# Swapping side chains on a minibinder against a HAD-IB family phosphatase

The target was a HAD-IB family phosphatase from Stomatobaculum.

Target sequence: MNVYDFDGTIYRGDSSIDFFVYCLKHYPKTILGMPKFAVCCILYKMKKISKKELKETYFRFLTQINDIEGCVQDFWNQHESNIKEWYLEQRDETDVIITASPEFLISVICERLGIQSLIATKVDFSTGQFLSENCHGEEKVKRFRQRFPNAIPAAFYSDSLSDSPMAKLADRAFFISGDKCREWPENET

Starting binder sequence: MRRLRRFLRRQVLFPVVDVLNVARNFVFRDEPGGFSPEAIREFFAFYRRVVREFDEVEDEEERRRR

Backbone model:
Amino acid sequence: MNVYDFDGTIYRGDSSIDFFVYCLKHYPKTILGMPKFAVCCILYKMKKISKKELKETYFRFLTQINDIEGCVQDFWNQHESNIKEWYLEQRDETDVIITASPEFLISVICERLGIQSLIATKVDFSTGQFLSENCHGEEKVKRFRQRFPNAIPAAFYSDSLSDSPMAKLADRAFFISGDKCREWPENET
Amino acid sequence: MRRLRRFLRRQVLFPVVDVLNVARNFVFRDEPGGFSPEAIREFFAFYRRVVREFDEVEDEEERRRR
């Protein structure tokens, strides 16, 4: 099977950022969490809080939205065109999407694309709190091995070197920049 | 009034987009922020996109009211 990161890889941009902007347009009260989030960015830089805690502060805006499920559907109605054409040309039902982005958000687009396997950060959309670890870096490998204990990805695609742990797991790894695909930038010695 | 309203909204949106740009680069992309010409150009492209999206929502609402 082939394994893909989502944001920046098969989706143009960052879906968590795009989703916040979408929600800010329709629920202006979501702006009220930004001062605390800005403070938490500073605390994270000072190593006083974890990235998980920082992201939880970011997602607290969800508490201002009455119909999250409807909001997510409407969001994808407007943003599904950001799925990259090169992925649509090669997509297969056996593909695995692996992402730090929230499961409640990404599961909807996976369903629309006919992709049955999603490994994502579980976020409680009623509170913004994480129900799992942030699905990033080494955690991606851990979650992949738990879900597919005997599988090795035939190919892995990502736009970020932070995914090197997953890249090392796969038979082949590809680095995505915009619409360009090249071999993973690893030293071959 | 429309122009004044849009001007005031843009003053609020600028720091919001600034924080979102930090989040996008530092938190979600694991990329360091910077002051390179490319980074600055990317920030203002992002800001202009957000402003345009808010202007479009306002325009759609005005059409519905008619």

All structures and outcomes here were computed rather than measured, so real binding may differ.

## Phenylalanine 46 to methionine, valine 57 to phenylalanine

The first mutant changed two residues on the binder's second helix: Phe46, which lay against the target's Ile17, and Val57, which touched the target's Lys25. Predicted affinity was far lower, and the starting design remained the incumbent, the best design so far. The mutant could not be placed reliably on the target, so no contacts explained the loss.

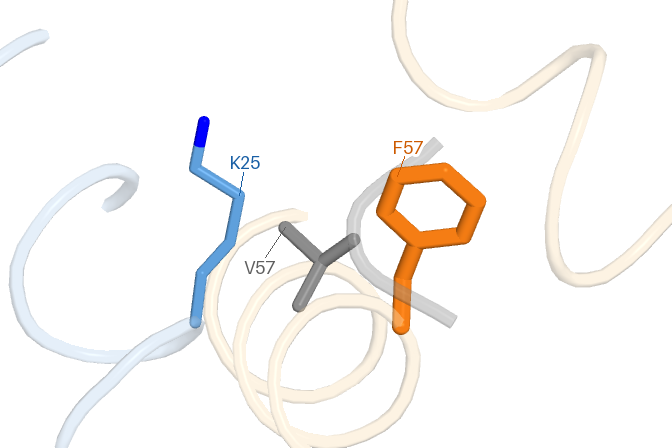
Valine 57 to phenylalanine is overlaid on the earlier pose, with the old side chain gray, the new one orange and the target's Lys25 blue. Throughout, dashed lines are the polar contacts of just the one model drawn; only those that persist from model to model count as bonds in the text.

## Valine 16 to methionine, leucine 20 to tryptophan

On the binder's first helix, Val16 touched the target's Ile31, and Leu20 met the target's Phe20 and Met34. With both enlarged, the mutant was far inferior by the score. Its position was uncertain, but the extra bulk may have overfilled this hydrophobic patch.

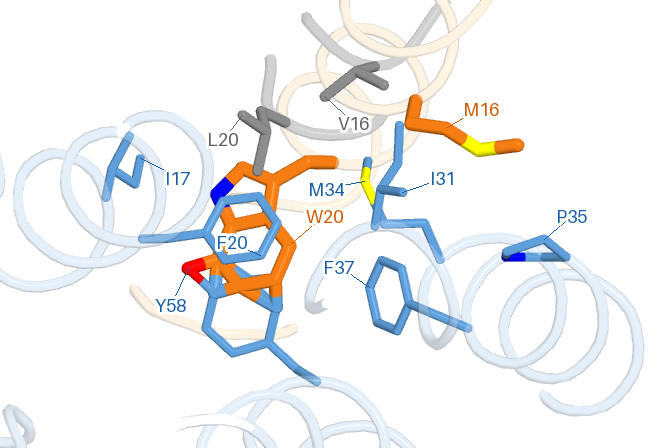
Valine 16 to methionine and leucine 20 to tryptophan appear with the target's Phe20, Ile31 and Met34.

## Aspartate 30 to glycine, phenylalanine 46 to valine

Asp30, in the binder's loop, formed a salt bridge with the target's Lys51 and a hydrogen bond with its His136, while binder Phe46 covered the target's Ile17. These swaps left predicted affinity much lower, with no dependable binding mode. Glycine has no carboxylate and loosens a loop, and valine has a short reach, so either could have been responsible.

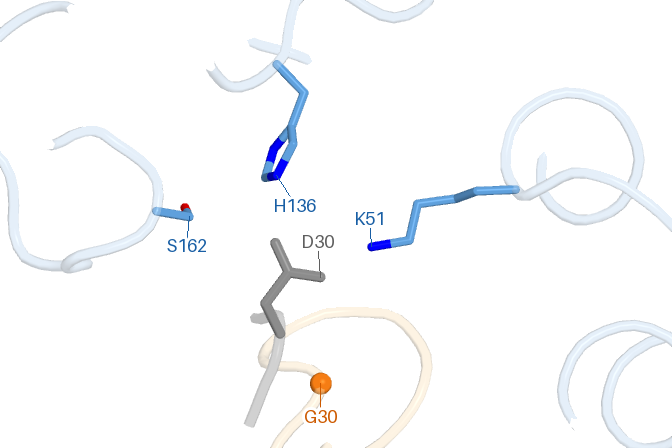
Aspartate 30 to glycine is overlaid on the earlier pose near the target's Lys51, His136 and Ser162.

## Valine 19 to tryptophan, valine 57 to glutamate

The binder's Val19 sat among the target's Met34, Phe37 and Ala38, and binder Val57 leaned on the target's Lys25. By the score, this mutant was greatly inferior, and its contacts could not be trusted. Glutamate could in principle pair with lysine, which made crowding by tryptophan the likelier, though unproven, cause.

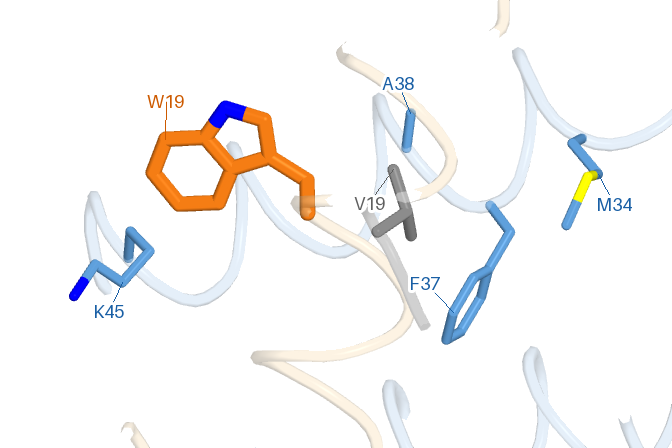
Valine 19 to tryptophan is shown with the target's Met34, Phe37, Ala38 and Lys45.

## Valine 27 to leucine, phenylalanine 54 to alanine

Val27, late in the binder's first helix, touched the target's Leu54 and Lys55 and made a backbone hydrogen bond to its Lys51. Binder Phe54 rested on the target's Leu24 and Lys25. Predicted affinity came out far lower, and no clear placement emerged. Alanine probably gave up useful hydrophobic surface, though leucine may also have fitted poorly.

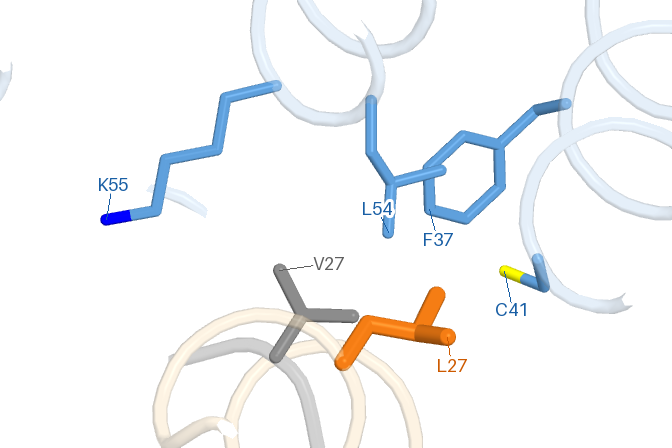
Valine 27 to leucine is overlaid on the earlier pose beside the target's Phe37, Cys41, Leu54 and Lys55.

## Valine 16 to leucine, phenylalanine 54 to glutamine

These swaps lengthened the binder side chain facing the target's Ile31 and replaced the ring on the target's Leu24 and Lys25 with an amide. The result was far inferior by the score, with an unsettled interface. Both positions had now been changed in two losing mutants, which suggested sensitivity without isolating either.

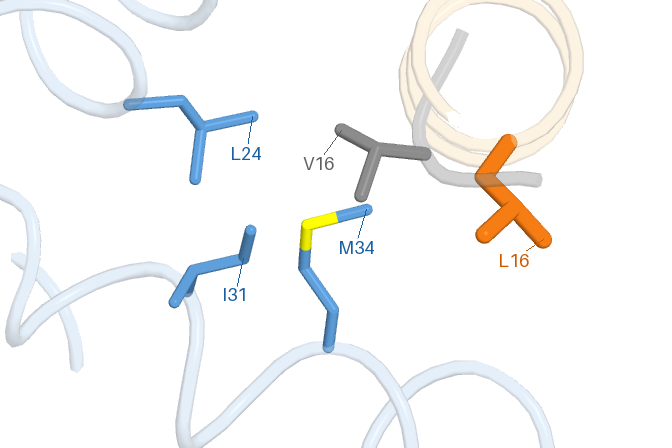
Valine 16 to leucine appears with the target's Leu24, Ile31 and Met34.

## Leucine 20 to glycine, arginine 29 to lysine

The binder's Leu20 nestled against the target's Phe20 and Met34, whereas Arg29 in the binder's loop had no consistent partner. Predicted affinity was much lower, and the docking was unreliable. Glycine seemed the stronger suspect, since it both removes a hydrophobic contact and tends to destabilize helices.

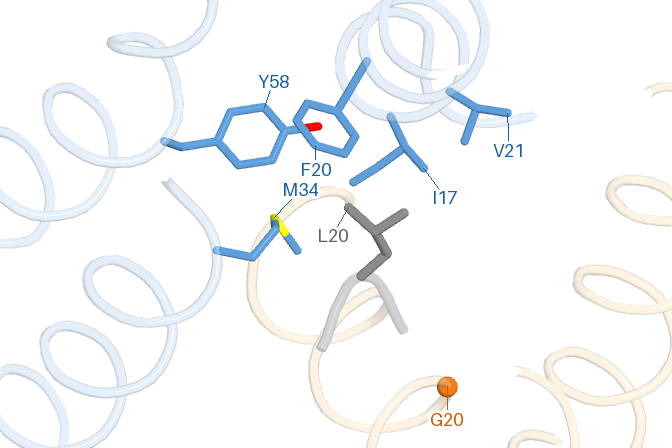
Leucine 20 to glycine is overlaid on the earlier pose among the target's Phe20, Met34 and Tyr58.

## Aspartate 30 to threonine, glutamate 53 to glutamine

This mutant neutralized two binder residues: Asp30, paired with the target's Lys51 and His136, and Glu53, paired with the target's Lys25. It proved far inferior by the score. No trustworthy complex was predicted, but losing salt bridges to the target's lysines was a plausible cause.

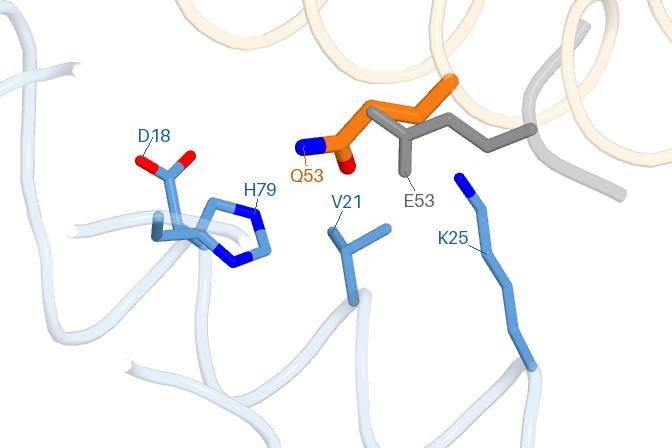
Glutamate 53 to glutamine is shown with the target's Asp18, Val21, Lys25 and His79.

## Asparagine 21 to histidine, valine 57 to phenylalanine

Asn21 on the binder's first helix made no lasting contact, and binder Val57 touched the target's Lys25. Predicted affinity was higher, and the mutant became the incumbent with both swaps.

Binder His21 also lacked a partner, but Phe57 reached the target's His26 as well as its Lys25. Elsewhere, binder Arg29 gained a salt bridge with the target's Asp159. The ring's wider reach may have helped, although the same swap had appeared in the first mutant and could not take sole credit.

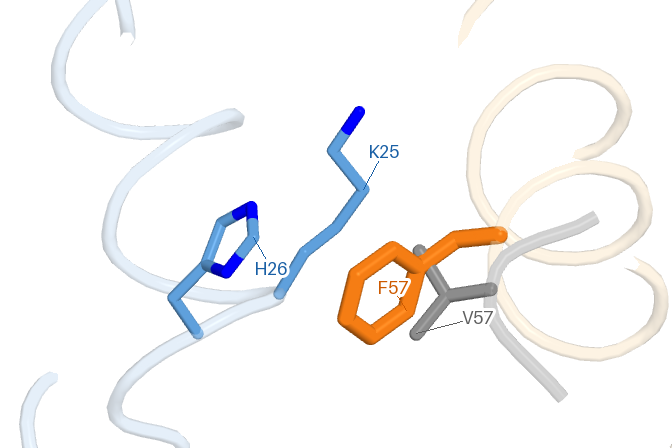
Valine 57 to phenylalanine appears beside the target's Lys25 and His26.

## Phenylalanine 26 to alanine, phenylalanine 46 to methionine

In the new incumbent, binder Phe26 only grazed the target's Tyr44, Lys45 and Lys51, and binder Phe46 still met the target's Ile17. The mutant was superior by the score, so both swaps were carried forward.

Binder Ala26 made a backbone hydrogen bond to the target's Lys51, Met46 merely brushed the target's Ile17, and binder Val19 lost the target's Ala38. Removing an underused ring perhaps let the first helix settle better. Met46 and Phe57, so costly together in the first mutant, now coexisted, suggesting that their effect depended on the surrounding sequence.

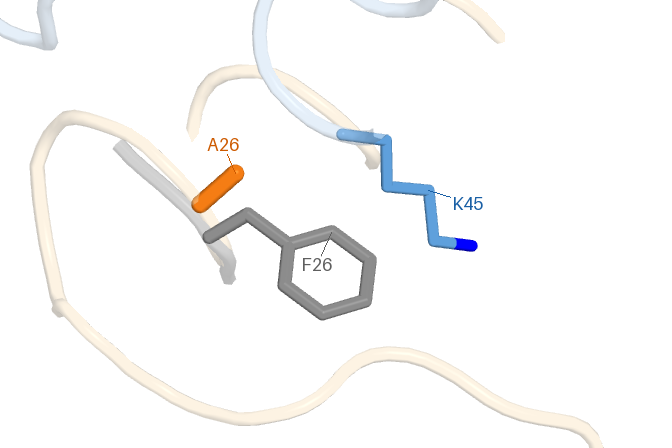
Phenylalanine 26 to alanine is shown near the target's Lys45.

## Arginine 24 to asparagine, aspartate 30 to asparagine

The binder's Arg24 now formed a salt bridge with the target's Asp14, while binder Asp30 still held the target's Lys51 and His136. With asparagine at both positions, predicted affinity was far lower. The binding mode became uncertain, possibly because neutral amides could not replace the charge pairs.

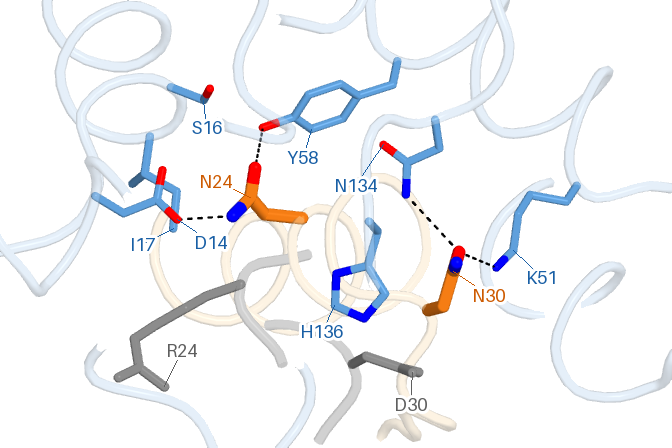
Arginine 24 to asparagine and aspartate 30 to asparagine appear with the target's Asp14, Lys51 and His136.

## Arginine 29 to serine, aspartate 30 to threonine

In the binder's loop, Arg29 bridged the target's Asp14 and Asp159, and neighboring Asp30 engaged the target's Lys51 and His136. Exchanging them for small hydroxyl side chains gave a mutant much inferior by the score. It found no convincing placement, consistent with the loop's charges helping to anchor the binder.

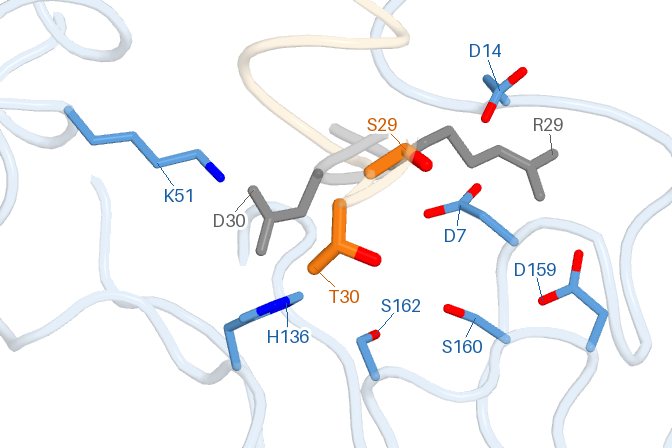
Arginine 29 to serine and aspartate 30 to threonine are overlaid on the earlier pose with the target's Asp14, Lys51, His136 and Asp159.

## Valine 19 to isoleucine, phenylalanine 54 to leucine

Binder Val19 touched the target's Met34 and Phe37, and binder Phe54 covered the target's Leu24 and Lys25. Although both stayed hydrophobic, predicted affinity was far lower and the interface was unresolved. Shape therefore seemed to matter at one position or both.

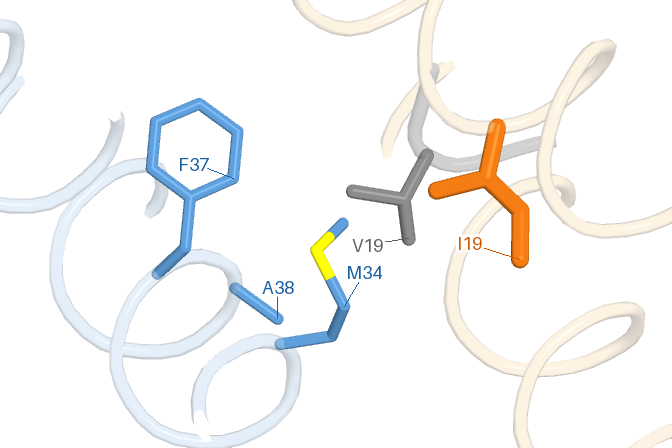
Valine 19 to isoleucine is shown with the target's Met34, Phe37 and Ala38.

## Valine 19 to isoleucine, arginine 49 to alanine

The same swap beside the target's Met34 and Phe37 came with the removal of binder Arg49, which formed a salt bridge with the target's Asp18. This mutant too was far inferior by the score and could not be positioned with confidence. Suspicion fell on the shared isoleucine, though it was never tested alone.

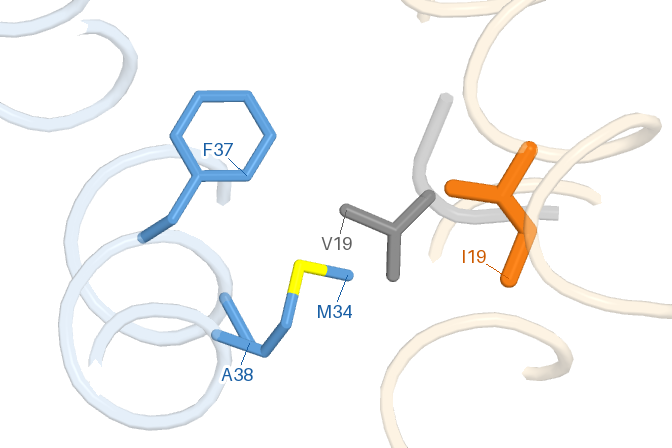
Valine 19 to isoleucine appears in this mutant beside the target's Met34, Phe37 and Ala38.

## Aspartate 18 to leucine, asparagine 25 to arginine

Neither Asp18 nor Asn25, both on the binder's first helix, touched the target consistently. The swaps brought higher predicted affinity, and both passed into a new incumbent.

The new side chains found no regular partners either, but contacts shifted nearby. Binder Val19, Arg24 and Val27 gained packing against the target's Ala38, Ile17 and Lys51, respectively, while binder Leu20, Val22 and Phe28 lost the target's Ile17, Cys41 and Phe59. This exchange did not clearly explain the gain. Leucine and arginine favor helices more than aspartate and asparagine do, so a steadier helix was one possibility.

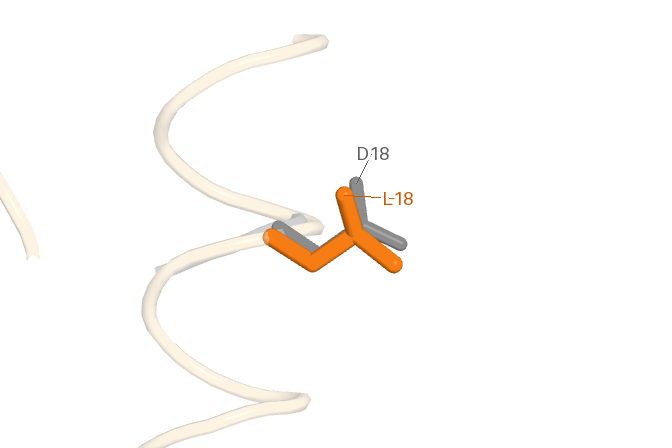
Aspartate 18 to leucine is shown with no target residue near enough to draw.

## Arginine 24 to valine, valine 50 to serine

Binder Arg24 lay along the target's Ile17 and paired with its Asp14, while binder Val50 met the target's Val21. By the score, the mutant was far inferior.

Val24 kept the target's Ile17 but lost the salt bridge, and Ser50 hardly reached the target's Val21. Binder Phe28 also parted from the target's Ser16 and Ile17, and binder Arg29 lost a hydrogen bond to the target's Gly13. New contacts elsewhere, including binder Val16 with the target's Met34, apparently did not compensate.

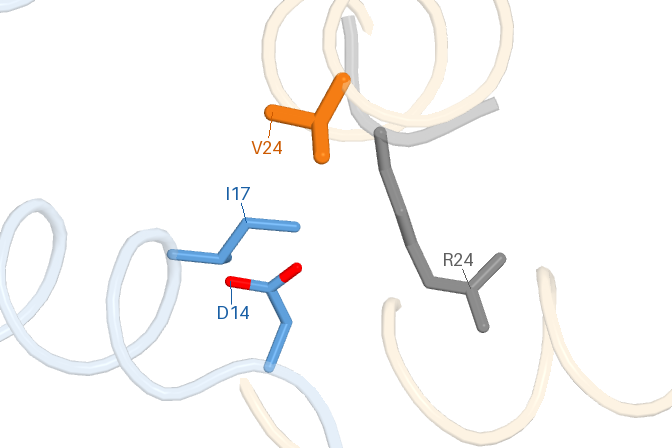
Arginine 24 to valine appears with the target's Asp14 and Ile17.

## Alanine 26 to leucine, arginine 49 to alanine

Binder Ala26 now only skimmed the target's Tyr44, Lys45 and Lys51, and binder Arg49 made slight contact with the target's Asp18. Predicted affinity was essentially unchanged, and the incumbent stayed.

Leu26 rested on the target's Lys45 and made a backbone hydrogen bond to its Lys51, while Ala49 had no partner. Other contacts were both gained and lost. The two positions seemed tolerant here, unless their effects cancelled.

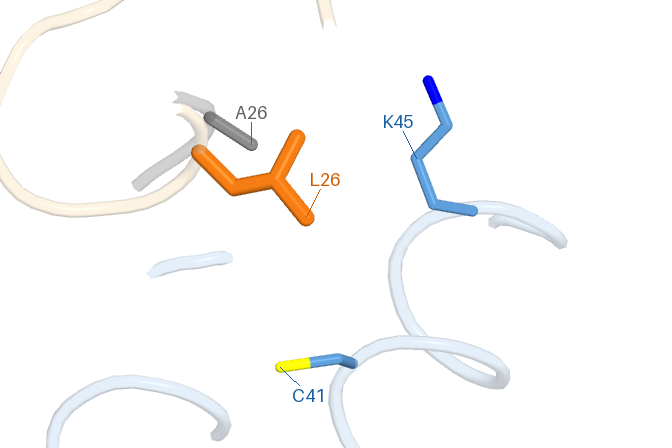
Alanine 26 to leucine is shown beside the target's Cys41 and Lys45.

## Arginine 29 to leucine, methionine 46 to histidine

Binder Arg29 made hydrogen bonds to the backbone of the target's Asp7 and Gly13 and salt bridges with its Asp14 and Asp159. Binder Met46 lightly touched the target's Ile17. The mutant's predicted affinity was far lower.

Leu29 held no stable contact, whereas binder His46 and Leu20 both settled against the target's Ile17. Losing the arginine's polar network, which leucine cannot reproduce, was the likelier cause.

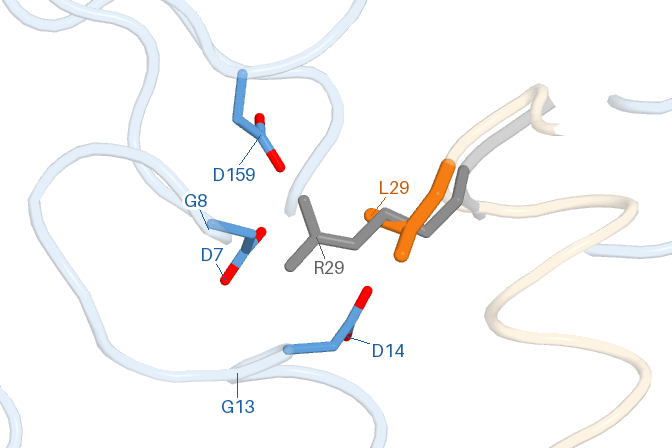
Arginine 29 to leucine appears with the target's Asp7, Gly13, Asp14 and Asp159.

## The resulting design

The best design was the incumbent formed by aspartate 18 to leucine and asparagine 25 to arginine. It also carried asparagine 21 to histidine, phenylalanine 26 to alanine, phenylalanine 46 to methionine and valine 57 to phenylalanine. Its predicted affinity was far higher than the starting design's, and its interface was modelled with confidence.

Final binder sequence: MRRLRRFLRRQVLFPVVLVLHVARRAVFRDEPGGFSPEAIREFFAMYRRVVREFDEFEDEEERRRR

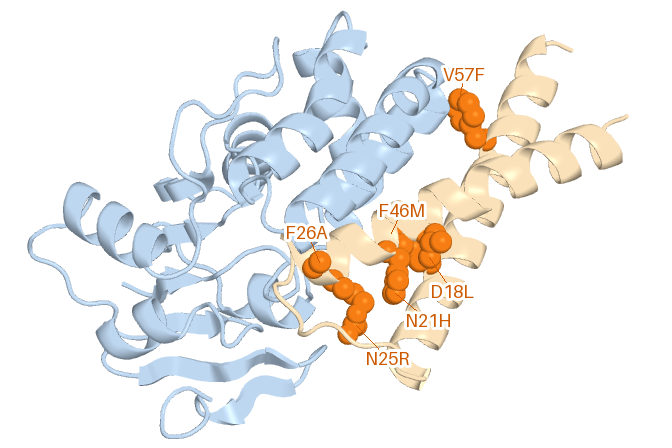
The whole final complex shows the target in pale blue and the binder in pale orange, with side chains that differ from the start as orange spheres.

## What the predictions favored against this target

On the binder's first helix, the predictions favored a closely fitted hydrophobic face. Val16, Val19, Leu20 and Ala23 covered the patch around the target's Phe20, Ile31, Met34 and Phe37, while binder Val27 and Phe28 met the region of the target's Ile17, Leu54, Lys55 and Tyr58. On the second helix, they favored nonpolar Val50 against the target's Val21, and aromatic rings at binder positions 54 and 57 over the target's Leu24, Lys25 and His26.

They also favored complementary charges: binder Arg24 and Arg29 toward the target's Asp14, with Arg29 also reaching its Asp159, and binder Asp30 and Glu53 toward the target's Lys51 and Lys25, respectively. Binder positions 26 and 46 did not need rings in the later designs, and helix-friendly residues at 18 and 25 may have helped indirectly.

The changes to avoid, by these predictions, were neutralizing those charges, resizing binder residues 16, 19, 20 or 27, making position 50 polar and removing the ring at 54. Because every mutant carried two swaps, each of these preferences remained an inference.